# Fitting an antibody to the ParE toxin

The starting design is an antibody Fv directed at ParE, the toxin of the bacterial parDE toxin-antitoxin system.

Target: MGSENRIFTVVISEEAAQMLVSHARFLAQVSEAAAARLIEDFQSMAKSLEQFPERNPSLIDPLITPGKYRKLLLERYLLIYQIKGSVVCMDAIVNTRQNYGWLL

Starting design: VH: EVQLVQSGAEVKKPGESLKISCKGSGYDFEKLETGWVRQMPGKGLEWMGDIIAAASEITYSEKFKVQVTISADKSISTAYLQWSSLKASDTAMYYCAREDFLELKEDFTGIDYWGQGTLVTVSS VL: DIVMTQTPLSLSVTPGQPASISCRSSQSLVDSKGNTYLHWYLQKPGQSPQLLIYKLSNRASGVPDRFSGSGSGTDFTLKISRVEAEDVGVYYCSQDLFFPITFGQGTKVEIK

Predicted starting complex, target first:
Amino acid sequence: MGSENRIFTVVISEEAAQMLVSHARFLAQVSEAAAARLIEDFQSMAKSLEQFPERNPSLIDPLITPGKYRKLLLERYLLIYQIKGSVVCMDAIVNTRQNYGWLL
Amino acid sequence: EVQLVQSGAEVKKPGESLKISCKGSGYDFEKLETGWVRQMPGKGLEWMGDIIAAASEITYSEKFKVQVTISADKSISTAYLQWSSLKASDTAMYYCAREDFLELKEDFTGIDYWGQGTLVTVSS
Amino acid sequence: DIVMTQTPLSLSVTPGQPASISCRSSQSLVDSKGNTYLHWYLQKPGQSPQLLIYKLSNRASGVPDRFSGSGSGTDFTLKISRVEAEDVGVYYCSQDLFFPITFGQGTKVEIK
């Protein structure tokens, strides 16, 4: 439809929120500034998904149903989400150092 | 001054064990990753894995995961690369490298300092 | 694993002339903030590798401005505007966005 709702509600799942906290704790062992930067960058990128969430590529993996998830790459973290109607569901935040195919 | 000083060259026979070292100085060793890179004779560079001692976290390339053990002793700012049973195909130059993949230095990432290399020769 | 492909693998250059080395990655190395996780290293004869260019186009400390890096998400170029004798060695591109960290095959630069 040509006049679809341009503003989406972004929801962060409990699992994704726990993943963010875990990544921030890891970074804080080395640098509190790096941990704070991750939190700020995540909040900014999550908010950006309120508009044009379809702009980001689909997550393509042999273990994942095609087209179910989209990814947003923030430095060395993948923010994985779904679009369900007018809602963007943030389901996972994974580090690019890890094999994340099992997650989904 | 940042330095990475590696242990000396080794000549070994197949089946022997070996542990080579890399001592970092001039920086907070435990808060930056120390990686290991293999260069086989006449070949390019292969990343083997790294360790960040402050978080007790080791990452291996799958190719090397069961071939070597990476460890560190943060009390003496030293990282180690270890084989339990060497093969002739392990003959190579091994570099340690300082990495900053947690981006502690704003706007920087990657490997900025390399050790001098440790030549390991494994022959019958 | 991300494959890094360099061309040419060997380059023979007259001093003072330009040189250009191409690197291609099997996946985009750009994140959502526009950072490009592509680096260049120089290994001079008998020496350890040294960082030359990081994050696409930033020169490491002490690297002359005759070296420049550029590119897009998967196609990258290192240029030396005027090759000098001290530039001899093997040049490697590398990515560290995804693990394992991977390197190109290397480009050997020699002086004619």
């Amino acid at each position: 439809m040509g006049s679809e709702n341009r503003i989406f509600t972004v929801v962060i799942s409990e699992e994704a929120a726990q993943m963010l906290v875990s990544h921030a704790r890891f970074l804080a062992q080395v640098s509190e500034a790096a941990a704070a930067r991750l939190i700020e960058d995540f909040q900014s990128m999550a908010k950006s998904l309120e508009q044009f969430p379809e702009r980001n590529p689909s997550l393509i993996d042999p273990l994942i149903t095609p087209g179910k998830y989209r990814k947003l790459l923030l430095e060395r973290y993948l923010l994985i989400y779904q679009i369900k109607g007018s809602v963007v569901c943030m389901d996972a935040i994974v580090n690019t150092r890890q094999n994340y195919g099992w997650l989904l | 001054e940042v330095q990475l000083v590696q242990s000396g060259a080794e000549v070994k026979k197949p089946g022997e064990s070996l542990k080579i070292s890399c001592k970092g100085s001039g920086y907070d060793f435990e808060k930056l990753e120390t990686g290991w890179v293999r260069q086989m004779p006449g070949k390019g560079l292969e990343w083997m894995g790294d360790i960040i001692a402050a978080a007790s976290e080791i990452t291996y390339s799958e190719k090397f995961k069961v071939q070597v053990t990476i460890s560190a002793d943060k009390s003496i700012s030293t990282a180690y690369l270890q084989w339990s049973s060497l093969k002739a195909s392990d003959t190579a130059m091994y570099y340690c490298a300082r990495e900053d993949f947690l981006e502690l230095k704003e706007d920087f990432t990657g490997i900025d300092y390399w050790g001098q290399g440790t030549l390991v020769t494994v022959s019958s | 694993d991300i494959v890094m492909t360099q061309t040419p693998l060997s380059l023979s250059v007259t001093p003072g002339q330009p040189a250009s080395i191409s690197c291609r990655s099997s996946q985009s190395l750009v994140d959502s903030k526009g950072n490009t996780y592509l680096h260049w290293y120089l290994q001079k004869p008998g020496q350890s590798p040294q960082l030359l260019i990081y994050k696409l186009s930033n020169r490491a400390s002490g690297v002359p401005d005759r070296f420049s890096g550029s590119g897009s998400g998967t196609d990258f170029t290192l240029k030396i505007s005027r090759v000098e004798a001290e530039d001899v060695g093997v040049y490697y591109c590398s990515q560290d966005l995804f693990f394992p960290i991977t390197f190109g095959q290397g480009t050997k630069v020699e002086i004619k």

None of these binders was made or tested; all structures and binding effects are predictions. H: and L: mark the binder's heavy and light chains, target residues have no prefix, and numbering runs sequentially along each chain.

The heavy chain rests against helical F26, L27 and V30, while CDR-L1 follows the strand from L72 to L74 and reaches E75. Both chains meet the loop arginines R76 and R97. Each trial alters the current lead, initially this design.

## Trial 1

Problem: What follows from H:L104→F in CDR-H3 and L:S32→I in CDR-L1?

Solution: The model finds binding about as likely as before, so neither is kept. H:F104 covers V30 and S31 just as leucine does. L:I32 keeps the backbone pairing with L73 and trades serine's side-chain hydrogen bond for added packing against M45, L73 and L74. Gains and losses may cancel.

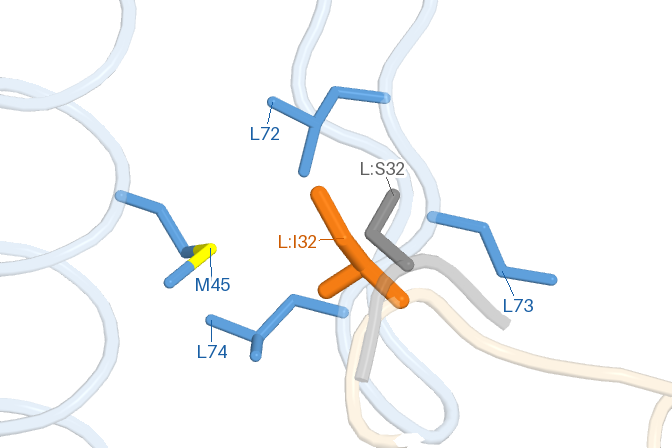
L:S32→I beside M45, L72, L73 and L74, with the old side chain gray, the new orange and target residues blue. Dashes in these pictures mark polar contacts in a single prediction; only those that persist from model to model count as bonds in the text.

## Trial 2

Problem: How do H:K31→V in CDR-H1 and L:F99→Q in CDR-L3 fare?

Solution: Binding becomes far less likely, by the model. Originally, the lysine lies against V30 and the phenylalanine against R97. Shortening one and removing the other's ring may cost packing, but the variant cannot be placed reliably.

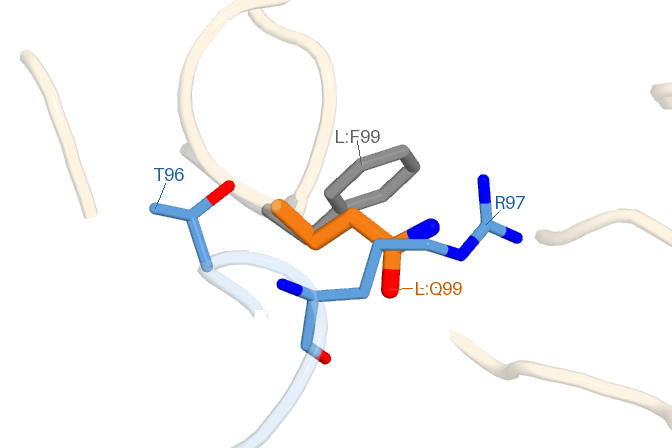
L:F99→Q near T96 and R97, with the variant laid onto the earlier pose.

## Trial 3

Problem: What about L:D31→Y in CDR-L1 with L:L97→N in CDR-L3?

Solution: The model rates this pair far less likely to bind. In the current lead, both residues touch L73, L:D31 hydrogen-bonds to the E75 backbone, and the L:L97 backbone bonds to T96. The variant's pose is uncertain, and either substitution could be responsible.

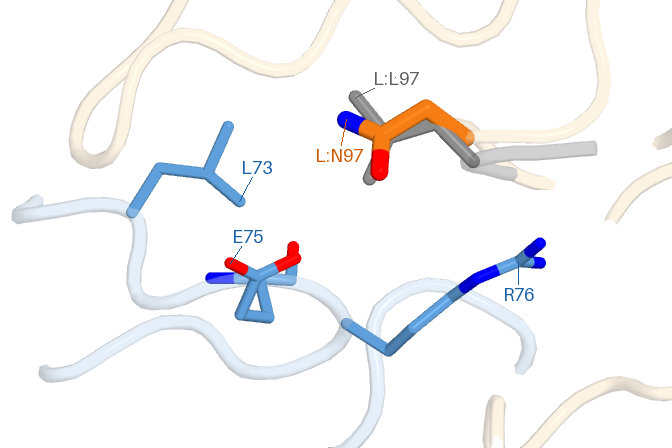
L:L97→N beside L73, E75 and R76.

## Trial 4

Problem: What does L:D31→L do alone?

Solution: It makes binding far less likely, by the model, and no dependable pose emerges. Leucine branches like aspartate but lacks its oxygens, suggesting that the hydrogen bond to the E75 backbone matters.

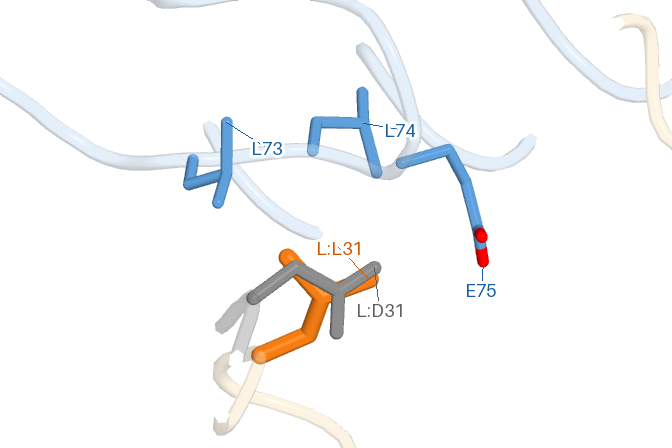
L:D31→L beside L73, L74 and E75.

## Trial 5

Problem: What comes of L:S32→R together with L:F98→N in CDR-L3?

Solution: By the model, the variant is less likely to bind. The original serine sits against L72 and bonds to L73, while the phenylalanine touches T96. Arginine's charge may suit those leucines poorly, though the new placement is unreliable and neither substitution is isolated.

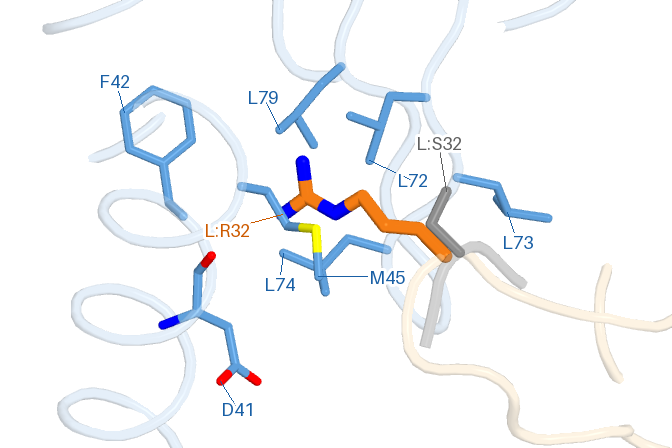
L:S32→R near D41, M45, L72 and L74, with the variant laid onto the earlier pose.

## Trial 6

Problem: How does H:E57→Y in CDR-H2 combine with L:D31→Y?

Solution: Predicted binding is far less likely. H:E57 normally rests on F26, but where either tyrosine settles is unclear. Trial 4 suggests that losing the aspartate could be enough to explain this.

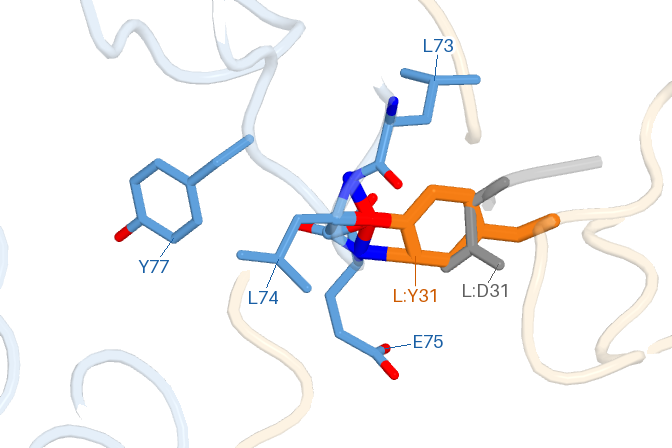
L:D31→Y beside L73, L74, E75 and Y77.

## Trial 7

Problem: What happens with H:E57→Q and, in CDR-H3, H:E103→G?

Solution: The design is more likely to bind, by the model, and becomes the current lead. H:Q57 still rests on F26. H:G103 keeps the backbone hydrogen bond to R37, giving up a salt bridge with R76 but also removing a negative charge beside E75. Nearby, H:E106 pairs with R37, H:F108 reaches E75, and the H:D100 backbone bonds to R76. Relieved repulsion is a plausible cause, although the glutamine may contribute.

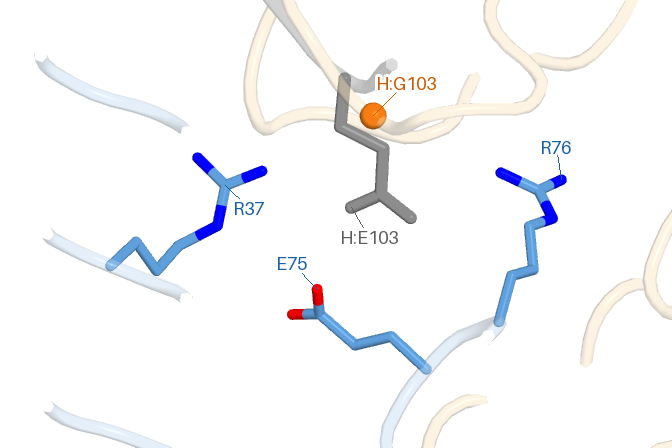
H:E103→G beside R37, E75 and R76.

## Trial 8

Problem: How does this lead respond to H:F108→Q in CDR-H3 plus L:D31→L?

Solution: The model judges binding less likely. H:Q108 abandons the ring's packing against E75 and R76. L:L31 still touches L73 and E75 but lacks aspartate's hydrogen bond, and L:K33 loses its salt bridge with E75. Both substitutions may loosen the hold on this loop.

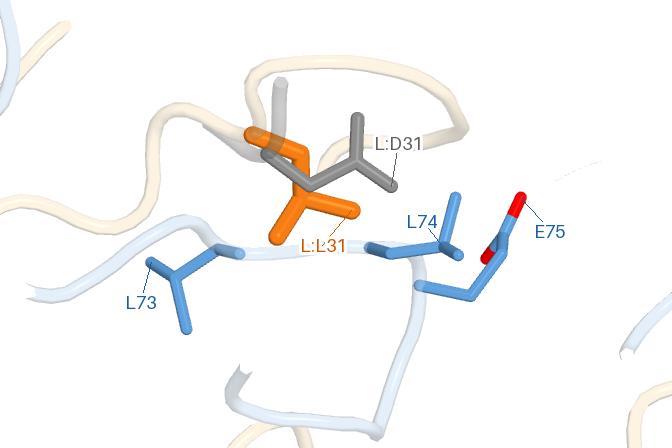
L:D31→L with L73, L74 and E75.

## Trial 9

Problem: What results from L:D31→G with L:D96→N in CDR-L3?

Solution: This variant is less likely to bind, according to the model. Glycine only grazes E75, while L:N96 keeps its backbone hydrogen bond to R76 but loses the salt bridge. L:S32 picks up a bond to the E75 backbone, apparently too little compensation.

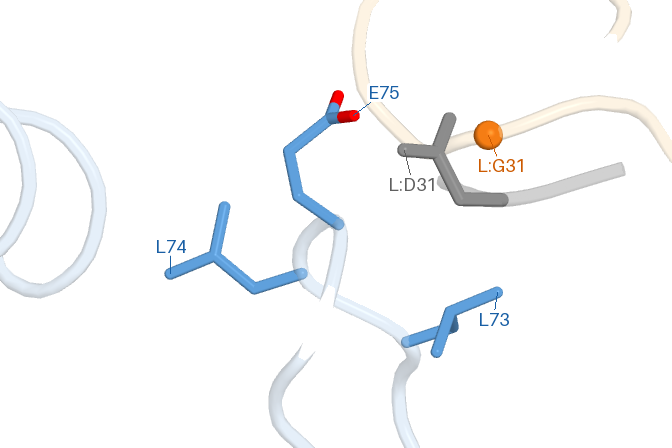
L:D31→G beside L73, L74 and E75.

## Trial 10

Problem: What is the effect of H:E33→R in CDR-H1 alongside H:F108→Q?

Solution: The pair makes predicted binding less likely. A salt bridge between H:E33 and R97 gives way to neighboring positive charges, and H:Q108 again has no lasting contact. Repulsion and lost packing could each contribute.

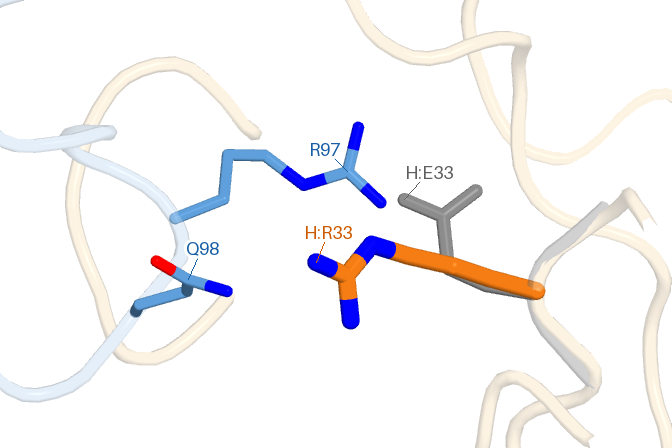
H:E33→R near R97 and Q98, with the old binder laid onto the new pose.

## Trial 11

Problem: How does L:Y37→H in CDR-L1 fare?

Solution: Binding is less likely, by the model. Tyrosine lies against R76, which the smaller histidine scarcely reaches. L:D31 also loses its bond to the E75 backbone, so tyrosine may help position its own loop.

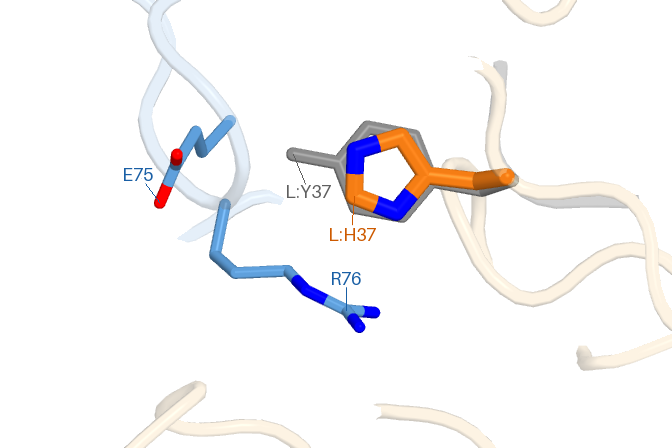
L:Y37→H beside E75 and R76.

## Trial 12

Problem: What do H:D100→F and H:F101→P do in CDR-H3?

Solution: They leave the design far less likely to bind, by the model. Both original residues bond to R76 through their backbones, and H:F101 also presses against R76 and R97. Their replacements only brush the target. Proline's restricted backbone or the added bulk beside it may reshape the loop.

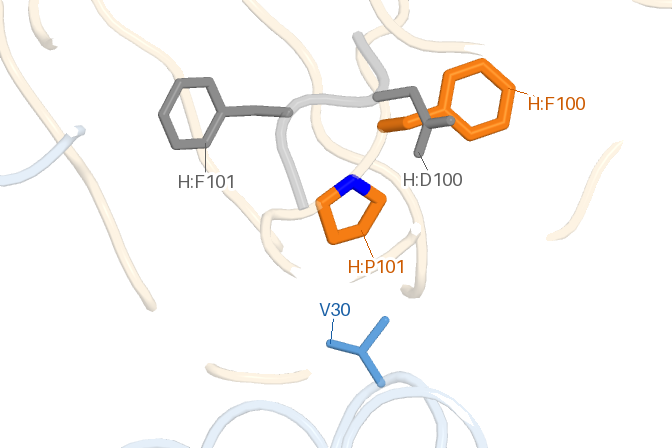
H:D100→F and H:F101→P near V30, with the old binder laid onto the new pose.

## Trial 13

Problem: What follows from H:K105→R in CDR-H3 and L:S32→F?

Solution: The model finds binding more likely, and both enter the current lead. Neither lysine nor arginine at H:105 holds a target contact. L:F32 gives up serine's side-chain hydrogen bond, keeps the backbone pairing with L73, and extends its packing from L72 to S44, M45, S48 and L74. Covering this partly nonpolar patch between helix and strand probably explains the gain, though the substitution is not tried alone.

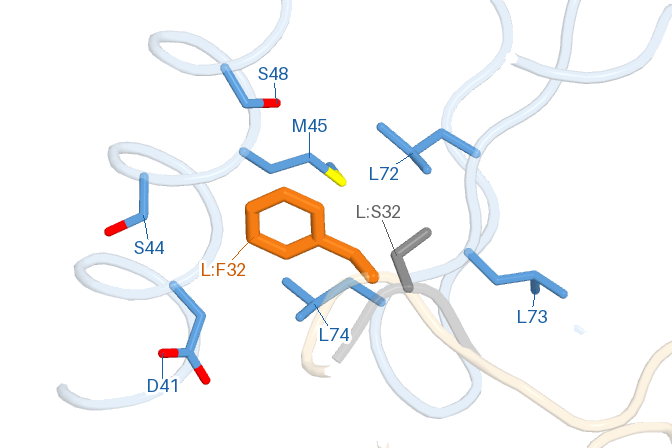
L:S32→F among S44, M45, S48, L72, L73 and L74.

## Trial 14

Problem: What does L:I101→V in CDR-L3 change?

Solution: By the model, the design becomes more likely to bind, so valine joins the current lead. Neither residue steadily touches the target, while L:L97 loses contact with E75 and L:F99 with T96. The contacts do not explain the gain.

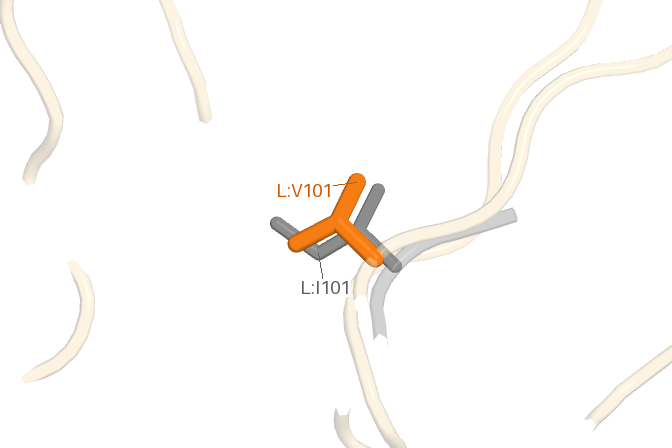
L:I101→V, with no target residue close enough to draw.

## Trial 15

Problem: What comes of H:G110→P in CDR-H3?

Solution: The model makes binding far less likely. Glycine's faint contact with R76 disappears, as does the hydrogen bond from neighboring H:T109 to R76. The loop may need a backbone shape that glycine permits and proline prevents.

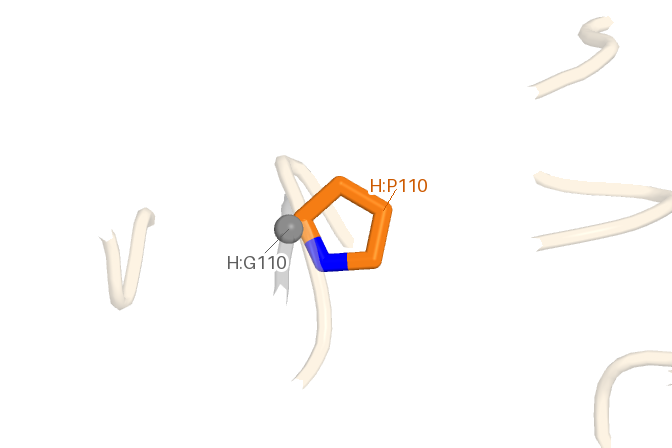
H:G110→P, with no target residue near enough to show.

## Trial 16

Problem: How does L:F98→H fare?

Solution: This variant is far less likely to bind, by the model. Phenylalanine lies against L73 and T96, whereas histidine only skims L73. L:D31 also loses its packing, and H:T59 its hydrogen bond to R97. A larger, less polar ring seems to suit this spot.

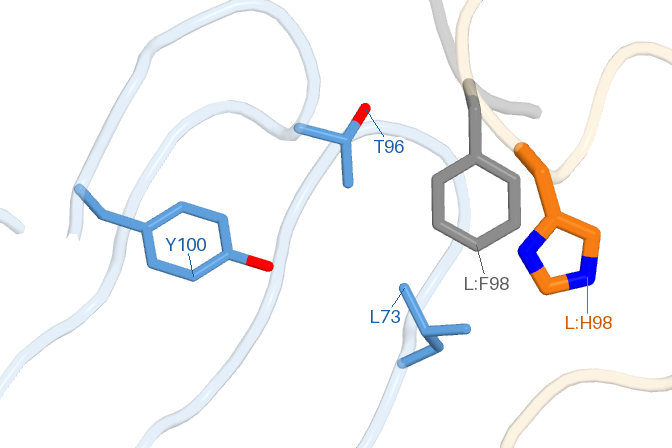
L:F98→H beside L73, T96 and Y100.

## What this target wants

The best design comes from trial 14 and carries H:E57→Q, H:E103→G, H:K105→R, L:S32→F and L:I101→V. By the model, it is far more likely to bind than the starting design.

Final design: VH: EVQLVQSGAEVKKPGESLKISCKGSGYDFEKLETGWVRQMPGKGLEWMGDIIAAASQITYSEKFKVQVTISADKSISTAYLQWSSLKASDTAMYYCAREDFLGLREDFTGIDYWGQGTLVTVSS VL: DIVMTQTPLSLSVTPGQPASISCRSSQSLVDFKGNTYLHWYLQKPGQSPQLLIYKLSNRASGVPDRFSGSGSGTDFTLKISRVEAEDVGVYYCSQDLFFPVTFGQGTKVEIK

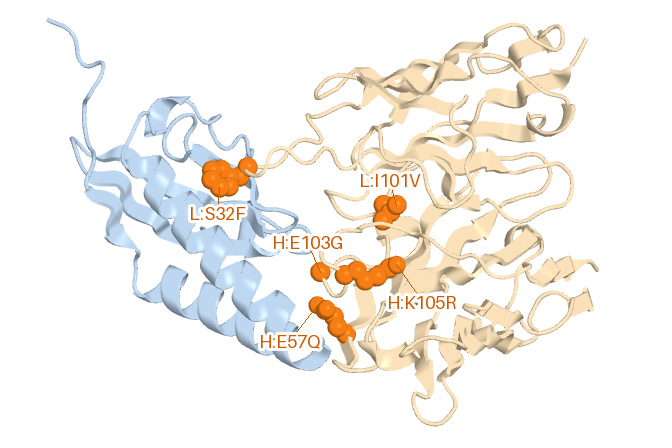
The final complex, with the target pale blue, the binder pale orange and the side chains that differ from the start as orange spheres.

Along the strand from L72 to L74, the predictions favor phenylalanines at L:32 and L:98, with aspartate at L:31 bonding to the E75 backbone. Around the arginines, they favor acids combined with aromatic rings: L:D96, L:Y37 and H:F101 at R76, and H:E33, H:D50 and L:F99 at R97. Of these, only L:Y37 is varied alone, and H:D50 is never varied. H:L102 and H:L104 supply nonpolar packing on the helix bearing F26, L27 and V30.

The predictions also favor glycine at H:103 and H:110 and, for unclear reasons, valine at L:101. They argue against replacing L:D31, shrinking the rings at L:37 or L:98, and placing proline at H:110. Paired substitutions more tentatively discourage proline at H:101, an acid at H:103 beside E75, and a positive charge at H:33 facing R97.